# Designing a minibinder for a DUF4258 protein

The target is a DUF4258 domain-containing protein from the TACK group of archaea, and the sequence shown may be just one domain of it.

Target sequence: MIIFTIHALERIKSRRISKDDVISCIENPDRTLKLNGMLRTVKREDNKVLVVICRKSNSDVIVITAYRSTKKRKYL

The site spans helices, strands and connecting loops, mixing hydrophobic side chains with many arginines and lysines. The binder is a helical, 92-residue minibinder.

Starting design: NNNEGFEYNAVADLLDFLYKIGGGKSIEAGYEFALSILSESERKEFESLMKEIGFTFDYSKAPEIFDSMSDEQLNRLSFLFTIMVLKYEAQQ

The two are predicted to dock like this:
Amino acid sequence: MIIFTIHALERIKSRRISKDDVISCIENPDRTLKLNGMLRTVKREDNKVLVVICRKSNSDVIVITAYRSTKKRKYL
Amino acid sequence: NNNEGFEYNAVADLLDFLYKIGGGKSIEAGYEFALSILSESERKEFESLMKEIGFTFDYSKAPEIFDSMSDEQLNRLSFLFTIMVLKYEAQQ
Repeated sequence: MIIFTIHALERIKSRRISKDDVISCIENPDRTLKLNGMLRTVKREDNKVLVVICRKSNSDVIVITAYRSTKKRKYL
Repeated sequence: NNNEGFEYNAVADLLDFLYKIGGGKSIEAGYEFALSILSESERKEFESLMKEIGFTFDYSKAPEIFDSMSDEQLNRLSFLFTIMVLKYEAQQ
């Protein structure tokens, strides 16, 4: 199950990122980095990438934050 | 932070979080609170990383700090930030 922190909800609202876009980035990423239970998933969107930071906890994925970036080389 | 053209990054995201938990009036207060909820080892790692990257409360420096960070430093920030958010929200 994908769960959003209060911080994540506030950030995606202010950054005009839909929950569906975040879920898509988690479920079908172009790149995933795993580090000590933390995940960073990245998905291409036209000339930008969507970056999602989340944590796996048992059967849940907890979204910490998300943002869009033009720095594709840094994330892909 | 309402500028749609602003390039967000992990450093700016940390600043936003610290401002929020500082009651929307003091990043310094948010910083001290974040240190208070971390374990001793987490706090030492966070302080070491902040010193390494030249972290400041000045939003205008966030892009240059982020651009200068290595992948290893970015990974450490993402991990520590995750811990901070989860610990803070567990107390709410």

All structures here are computed, so every effect on binding is a prediction rather than a measurement. Mutations are always in the binder, and each variant is made from and compared with the incumbent, the best design so far.

## The N-terminal loop, helix 1 and helix 5

What happens with E7D in the N-terminal loop and F17A in helix 1?

Result: Predicted affinity decreases sharply, and the variant has no reliable bound model. In the incumbent, binder Glu7 hydrogen-bonds to target Ser69 and Thr70, while binder Phe17 rests against target His7. Aspartate keeps the charge but may fall short of its partners, and alanine removes the ring. Either could be responsible.

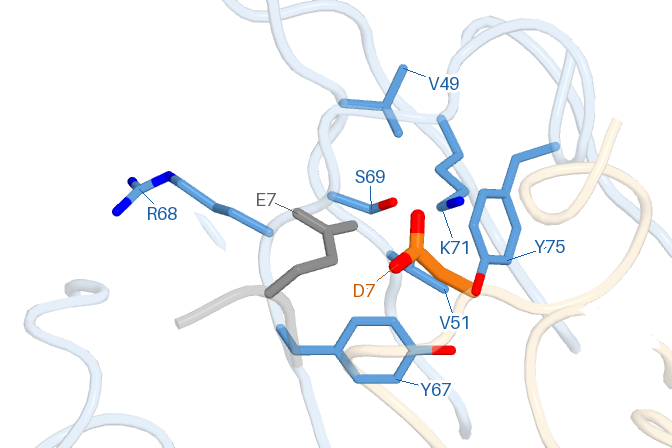
E7D laid onto the earlier pose near target Arg68, Ser69 and Lys71, with the old side chain gray, the new one orange and target residues blue. These views use one predicted model apiece and draw its polar contacts as dashes; the discussion ignores those that don't recur across predictions.

How does the binder respond to E4D in that loop, with F79V and E89K in helix 5?

Result: It ranks far worse, and its placement becomes uncertain. Binder Glu4 has no stable partner, and Phe79 lies against target Asn36. Binder Glu89 packs on target Thr5 and Ile6 and hydrogen-bonds to the backbone of Ile6 and His7, at the start of a helix. A carboxylate suits the exposed backbone NH groups typical of such a spot, whereas lysine cannot accept their hydrogen bonds. That makes E89K a plausible cause.

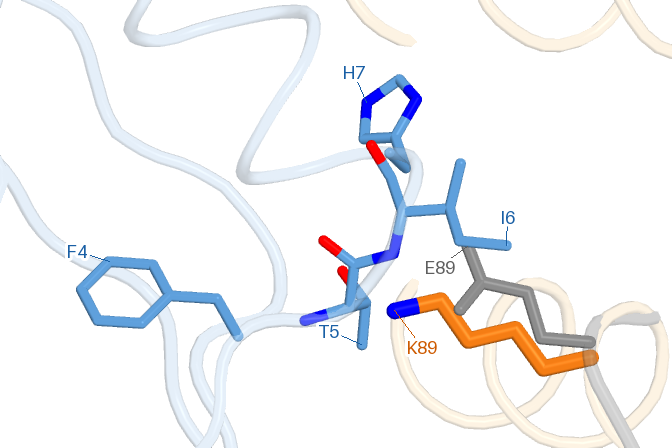
E89K laid onto the earlier pose beside target Thr5, Ile6 and His7.

What is the effect of L74F, S78A and F79I, all in helix 5?

Result: Predicted affinity increases greatly, and this variant becomes the incumbent. Binder Phe74 packs against target Arg40 and Ile53, where leucine only grazed Arg40 and Tyr75. Binder Ala78 and Ile79 lightly touch target Leu35 and Met38, replacing serine's packing on Met38 and phenylalanine's on Asn36. Elsewhere, binder Asp13 and Asp16 lose salt bridges to target Arg15, and Asp13 gains one to Arg11. Compact nonpolar residues may suit the hydrophobic Leu35 and Met38 patch, but no mutation can be credited alone.

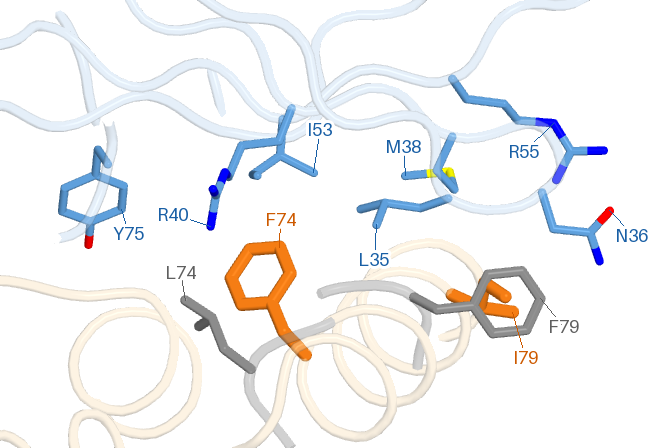
L74F and F79I among target Leu35, Asn36, Met38, Arg40 and Ile53.

## Helices 1 and 4 and the edges of the site

What follows from D13H and F17M in helix 1?

Result: This is a much poorer predicted binder, with no dependable pose. Binder Asp13 hydrogen-bonds to target His7 and Thr65 and pairs with Arg11. Histidine is bulkier and lacks the negative charge, while methionine replaces Phe17's flat ring with a flexible chain. Both may disturb the fit around target His7.

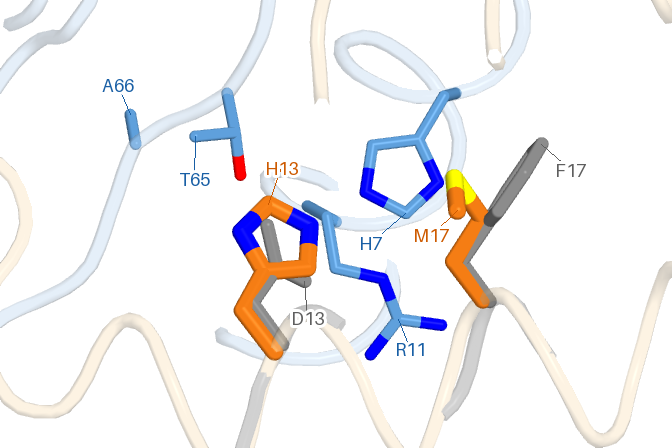
D13H and F17M laid onto the earlier pose near target His7, Arg11 and Thr65.

How does A10G in helix 1 fare alongside D71F and E89Y in helix 5?

Result: The predicted effect is strongly negative, leaving the binding mode unresolved. Binder Ala10 only brushes target Tyr67, and Asp71 has no consistent contact. Glycine could loosen helix 1, and tyrosine is a bulky, neutral substitute for the Glu89 carboxylate that meets the target backbone.

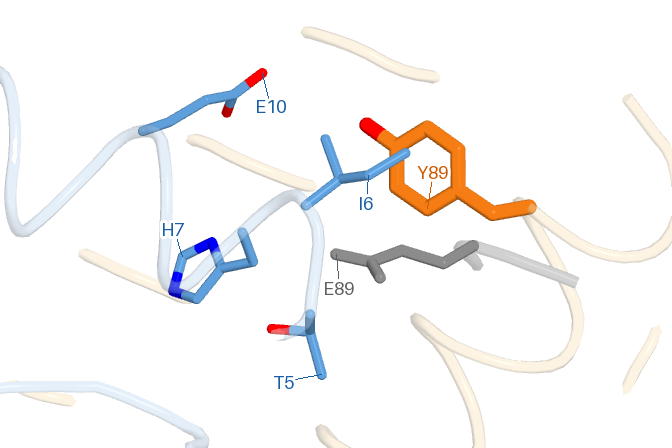
E89Y beside target Thr5, Ile6, His7 and Glu10.

What do Y59R and F66E do in helix 4?

Result: They are expected to reduce affinity greatly. Binder position 59 makes no lasting contact either way. Binder Phe66 packs against target Lys74 and Tyr75, whereas glutamate keeps the Lys74 packing, adds a salt bridge to it and hydrogen-bonds to Tyr75. Binder Phe81 also loses its packing on target Thr65. Exposed polar bonds compete with water, so they may be poor compensation for an aromatic surface.

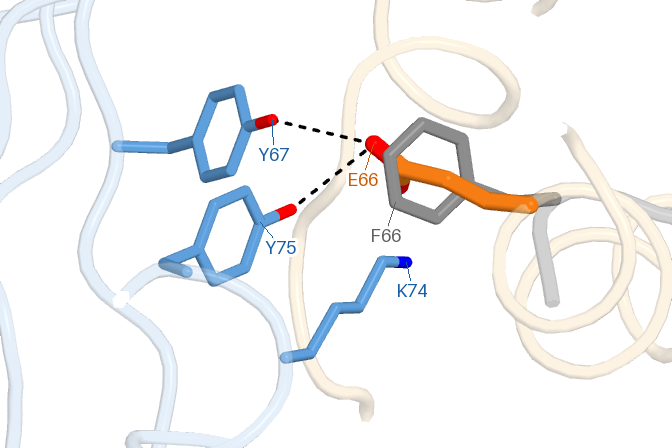
F66E with target Tyr67, Lys74 and Tyr75.

Where does the design rank with E7T in the loop and N75A in helix 5?

Result: It ranks far worse, and no convincing complex emerges. Threonine is shorter than binder Glu7 and uncharged, so it may miss target Ser69 and Thr70. Alanine also trims binder Asn75, which lies against target Leu35.

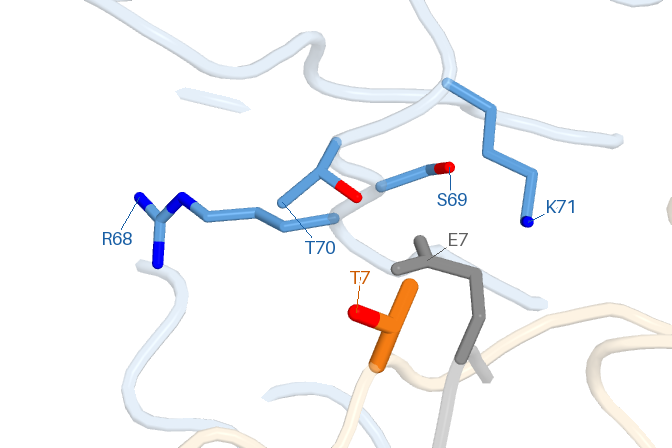
E7T near target Ser69, Thr70 and Lys71.

What happens when E7L is paired with K20H in helix 1?

Result: Predicted affinity decreases steeply. Binder Leu7, whose side chain cannot hydrogen-bond, no longer holds the target around Ser69 and Thr70. Binder His20 only grazes target Glu10, with which the longer, positive lysine forms a salt bridge. Binder Asp13 gains a bridge to target Arg15, but the loss of two polar anchors probably outweighs it.

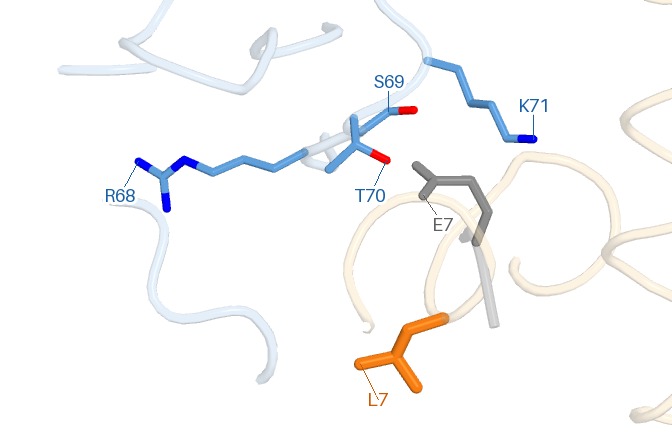
E7L near target Arg68, Ser69, Thr70 and Lys71.

How do F66Y in helix 4 and E89L in helix 5 affect the design?

Result: The variant is a far poorer predicted binder and cannot be placed with confidence. Tyrosine keeps the ring that faces target Lys74 and Tyr75 but adds a hydroxyl that needs room. Leucine cannot reproduce binder Glu89's hydrogen bonds to the target backbone. E89L is the more drastic chemical change, though the pairing leaves the cause open.

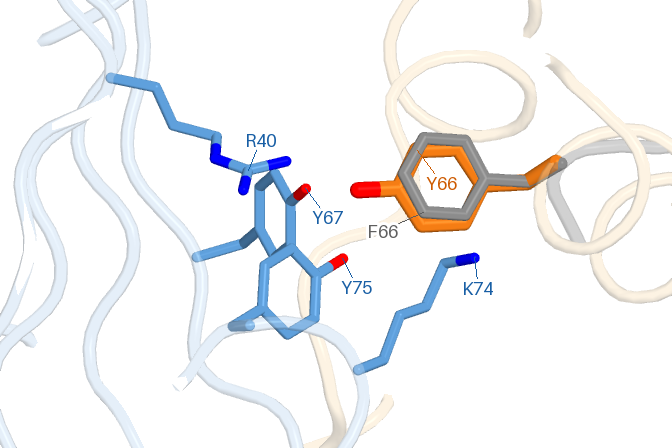
F66Y laid onto the earlier pose near target Arg40, Tyr67, Lys74 and Tyr75.

What comes of D13E and F17L in helix 1, with N75E in helix 5?

Result: The predicted effect is large and negative. Binder Glu13 keeps the hydrogen bond to target Thr65 but loses the one to His7, and it leaves Arg11 for Arg15, as does binder Asp16. Binder Leu17 still packs on target His7, while binder Glu75 keeps target Leu35 and adds a hydrogen bond to the Asn36 backbone. The longer acid at position 13 may shift the polar network unfavorably, so preserving charge need not preserve fit.

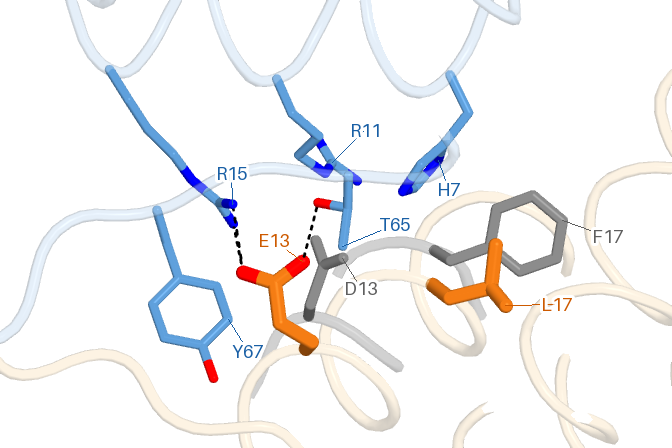
D13E and F17L among target His7, Arg11, Arg15, Thr65 and Tyr67.

## Helix 5 and the periphery

What is the effect of F74L and M84I in helix 5?

Result: The pair is expected to enhance affinity greatly, and the variant becomes the incumbent, retaining S78A and F79I. The restored binder Leu74 packs on target Lys74 in place of phenylalanine's partners, Arg40 and Ile53. Neither methionine nor isoleucine at binder position 84 steadily touches the target, and binder Asp13 loses its salt bridge to target Arg11. The contacts do not explain the gain, although Ile84 might improve the binder's internal packing. Phe74 is evidently dispensable in this setting.

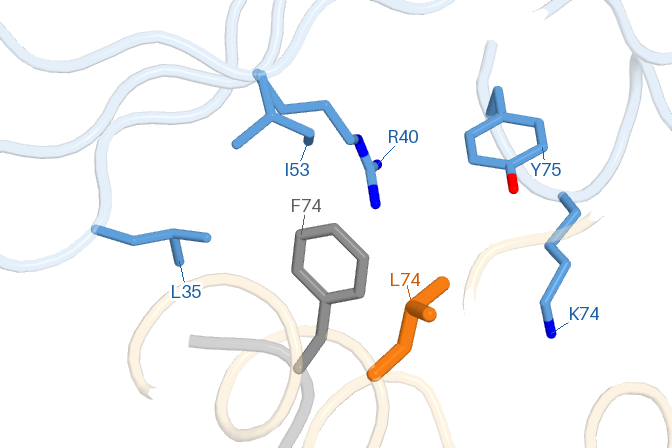
F74L among target Leu35, Arg40, Ile53, Lys74 and Tyr75.

How does the design respond to G5N and F6E in the loop, with Y59K in helix 4?

Result: Predicted affinity is essentially unchanged, so the incumbent stays. None of the original residues has a stable target contact. Binder Asn5 now brushes target Arg15, Arg16 and Lys48, the backbone of binder Glu6 hydrogen-bonds to Arg15, and binder Lys59 remains unengaged. Binder Asp13 regains its bridge to target Arg11 but loses packing on Thr65. These new contacts bring no clear net benefit.

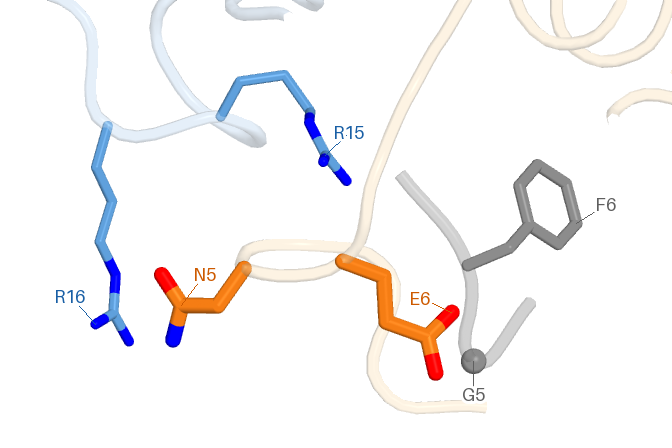
F6E and G5N near target Arg15 and Arg16, with the old binder laid onto the new pose.

What happens with Y19F in helix 1 and E45D in helix 3?

Result: The variant ranks far worse. Neither position consistently touches the target before or after, so the contacts offer no explanation. Removing a hydroxyl or introducing aspartate, a weaker helix former, might unsettle the binder's own fold.

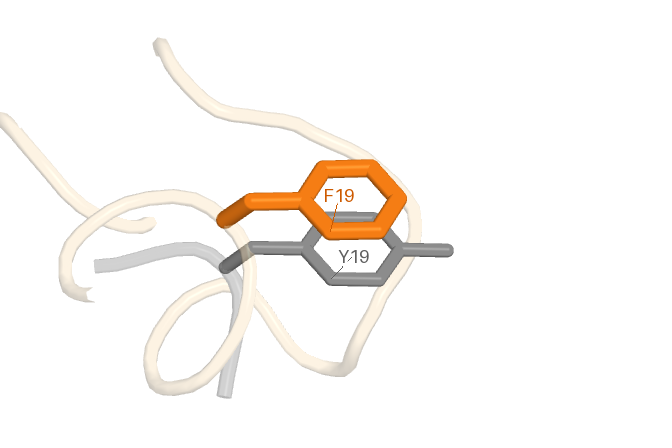
Y19F, with no target residue close enough to be drawn.

## Polar and aromatic contacts across the site

What do E7D in the loop, D13G in helix 1 and F66V in helix 4 do together?

Result: Predicted affinity decreases heavily, with no trustworthy pose. The mutations shorten binder Glu7's reach toward target Ser69 and Thr70, remove the Asp13 side chain that bonds to target His7 and Thr65, and take away the ring resting on target Lys71, Lys74 and Tyr75. Any of these could account for the decline.

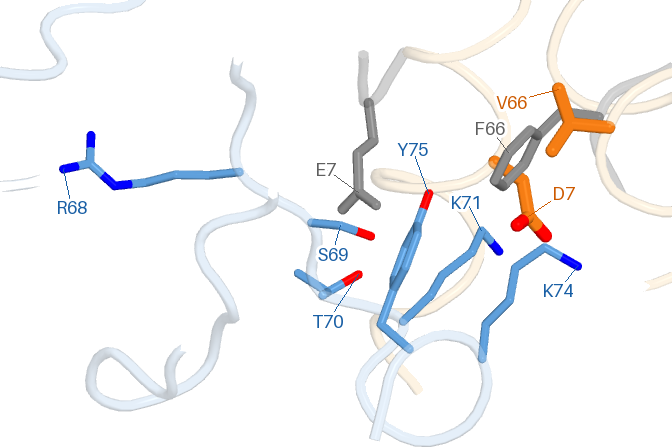
E7D and F66V laid onto the earlier pose near target Ser69, Thr70, Lys71, Lys74 and Tyr75.

How does F17V in helix 1 fare with E89L in helix 5?

Result: The combination is a much poorer predicted binder, and its position on the target is uncertain. Both mutations affect contacts with target His7. Valine offers its side chain less surface than binder Phe17 does, and leucine lacks the Glu89 oxygens that bond to its backbone.

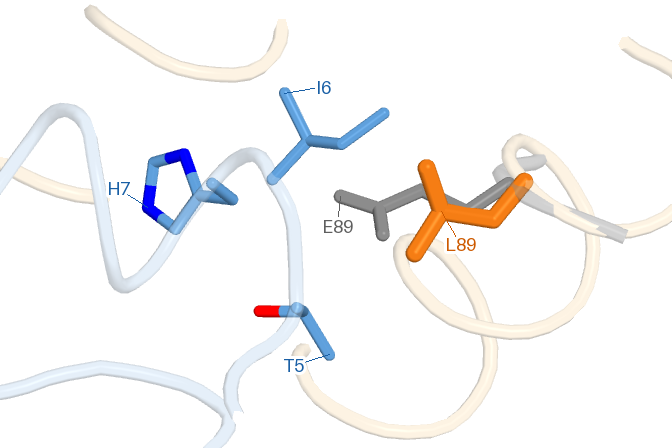
E89L laid onto the earlier pose beside target Thr5, Ile6 and His7.

What follows from D16M in helix 1 and M69Q in the loop before helix 5?

Result: They are expected to reduce affinity substantially, and no reliable complex forms in the model. Neutral methionine cannot maintain binder Asp16's salt bridge to target Arg11. Binder Met69 only skims target Lys74, so the lost charge is the more visible suspect, though glutamine could also alter the loop.

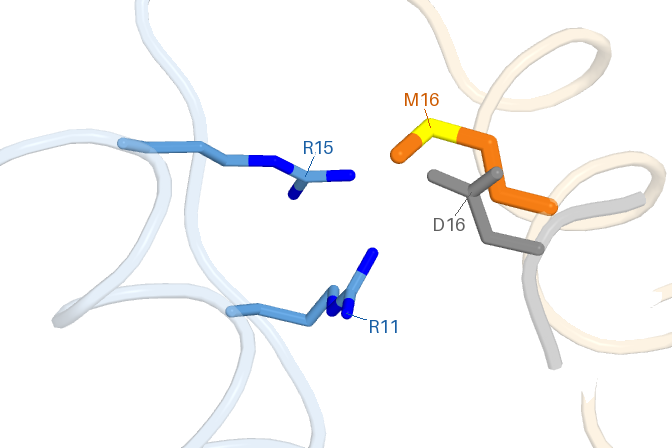
D16M near target Arg11 and Arg15.

What is the effect of A10R in helix 1 and E89K in helix 5?

Result: The predicted effect is strongly negative, with the pose left undetermined. Arginine puts a large positive group where binder Ala10 just touches target Tyr67, on an already basic surface. Lysine reverses the charge of binder Glu89, probably at the cost of its hydrogen bonds to the target backbone.

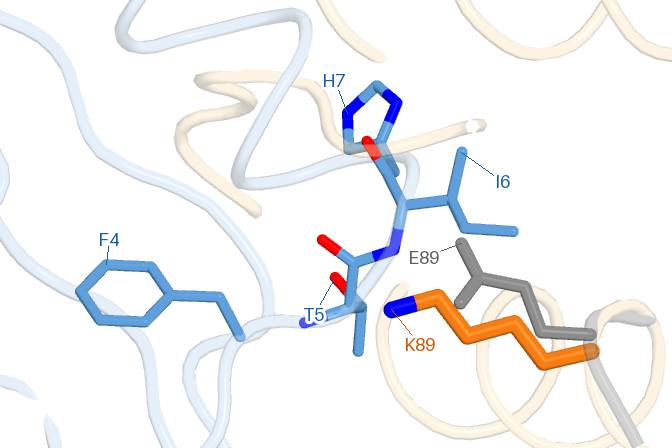
E89K laid onto the earlier pose near target Phe4, Thr5, Ile6 and His7.

## What the target wants from a binder

The best design overall carries S78A, F79I and M84I, with position 74 back at its original leucine. It ranks far better than the starting design and has a confidently predicted interface.

Final design: NNNEGFEYNAVADLLDFLYKIGGGKSIEAGYEFALSILSESERKEFESLMKEIGFTFDYSKAPEIFDSMSDEQLNRLAILFTIIVLKYEAQQ

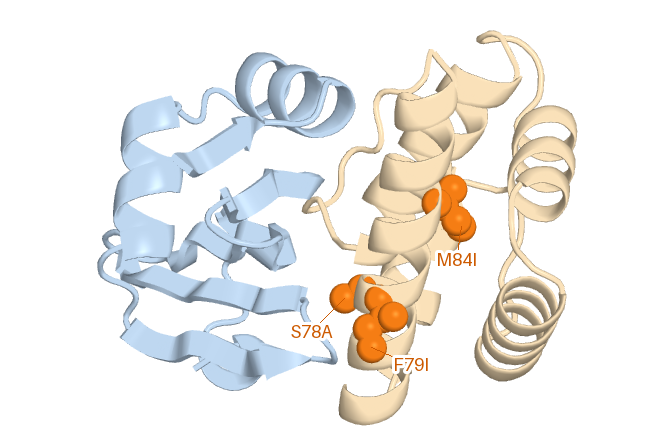
The whole final complex, with the target pale blue, the binder pale orange and side chains that differ from the start as orange spheres.

The predictions favor a largely nonpolar face on helix 5. Compact binder Ala78 and Ile79 meet target Met38 and Leu35, and Leu74 rests on target Lys74. Binder Phe81, Thr82, Val85 and Leu86, never mutated here, gather around target Ile64. Phenylalanine is the favored choice at binder position 17, against target His7, and at 66, against target Lys71, Lys74 and Tyr75.

Around this packing, the models favor acids of the right length: binder Glu7 for target Ser69 and Thr70, Asp13 for target His7 and Thr65, Asp16 for target Arg11, and Glu89 for the backbone of target Ile6 and His7. Binder Lys20 and Asp67 add salt bridges to target Glu10 and Lys71, respectively.

The predictions argue against resizing or neutralizing the acids at 7, 13, 16 and 89, trading an aromatic ring for a salt bridge, or assuming that positions outside the interface are free to change. Every variant combines mutations, so these preferences are inferences from patterns rather than isolated effects.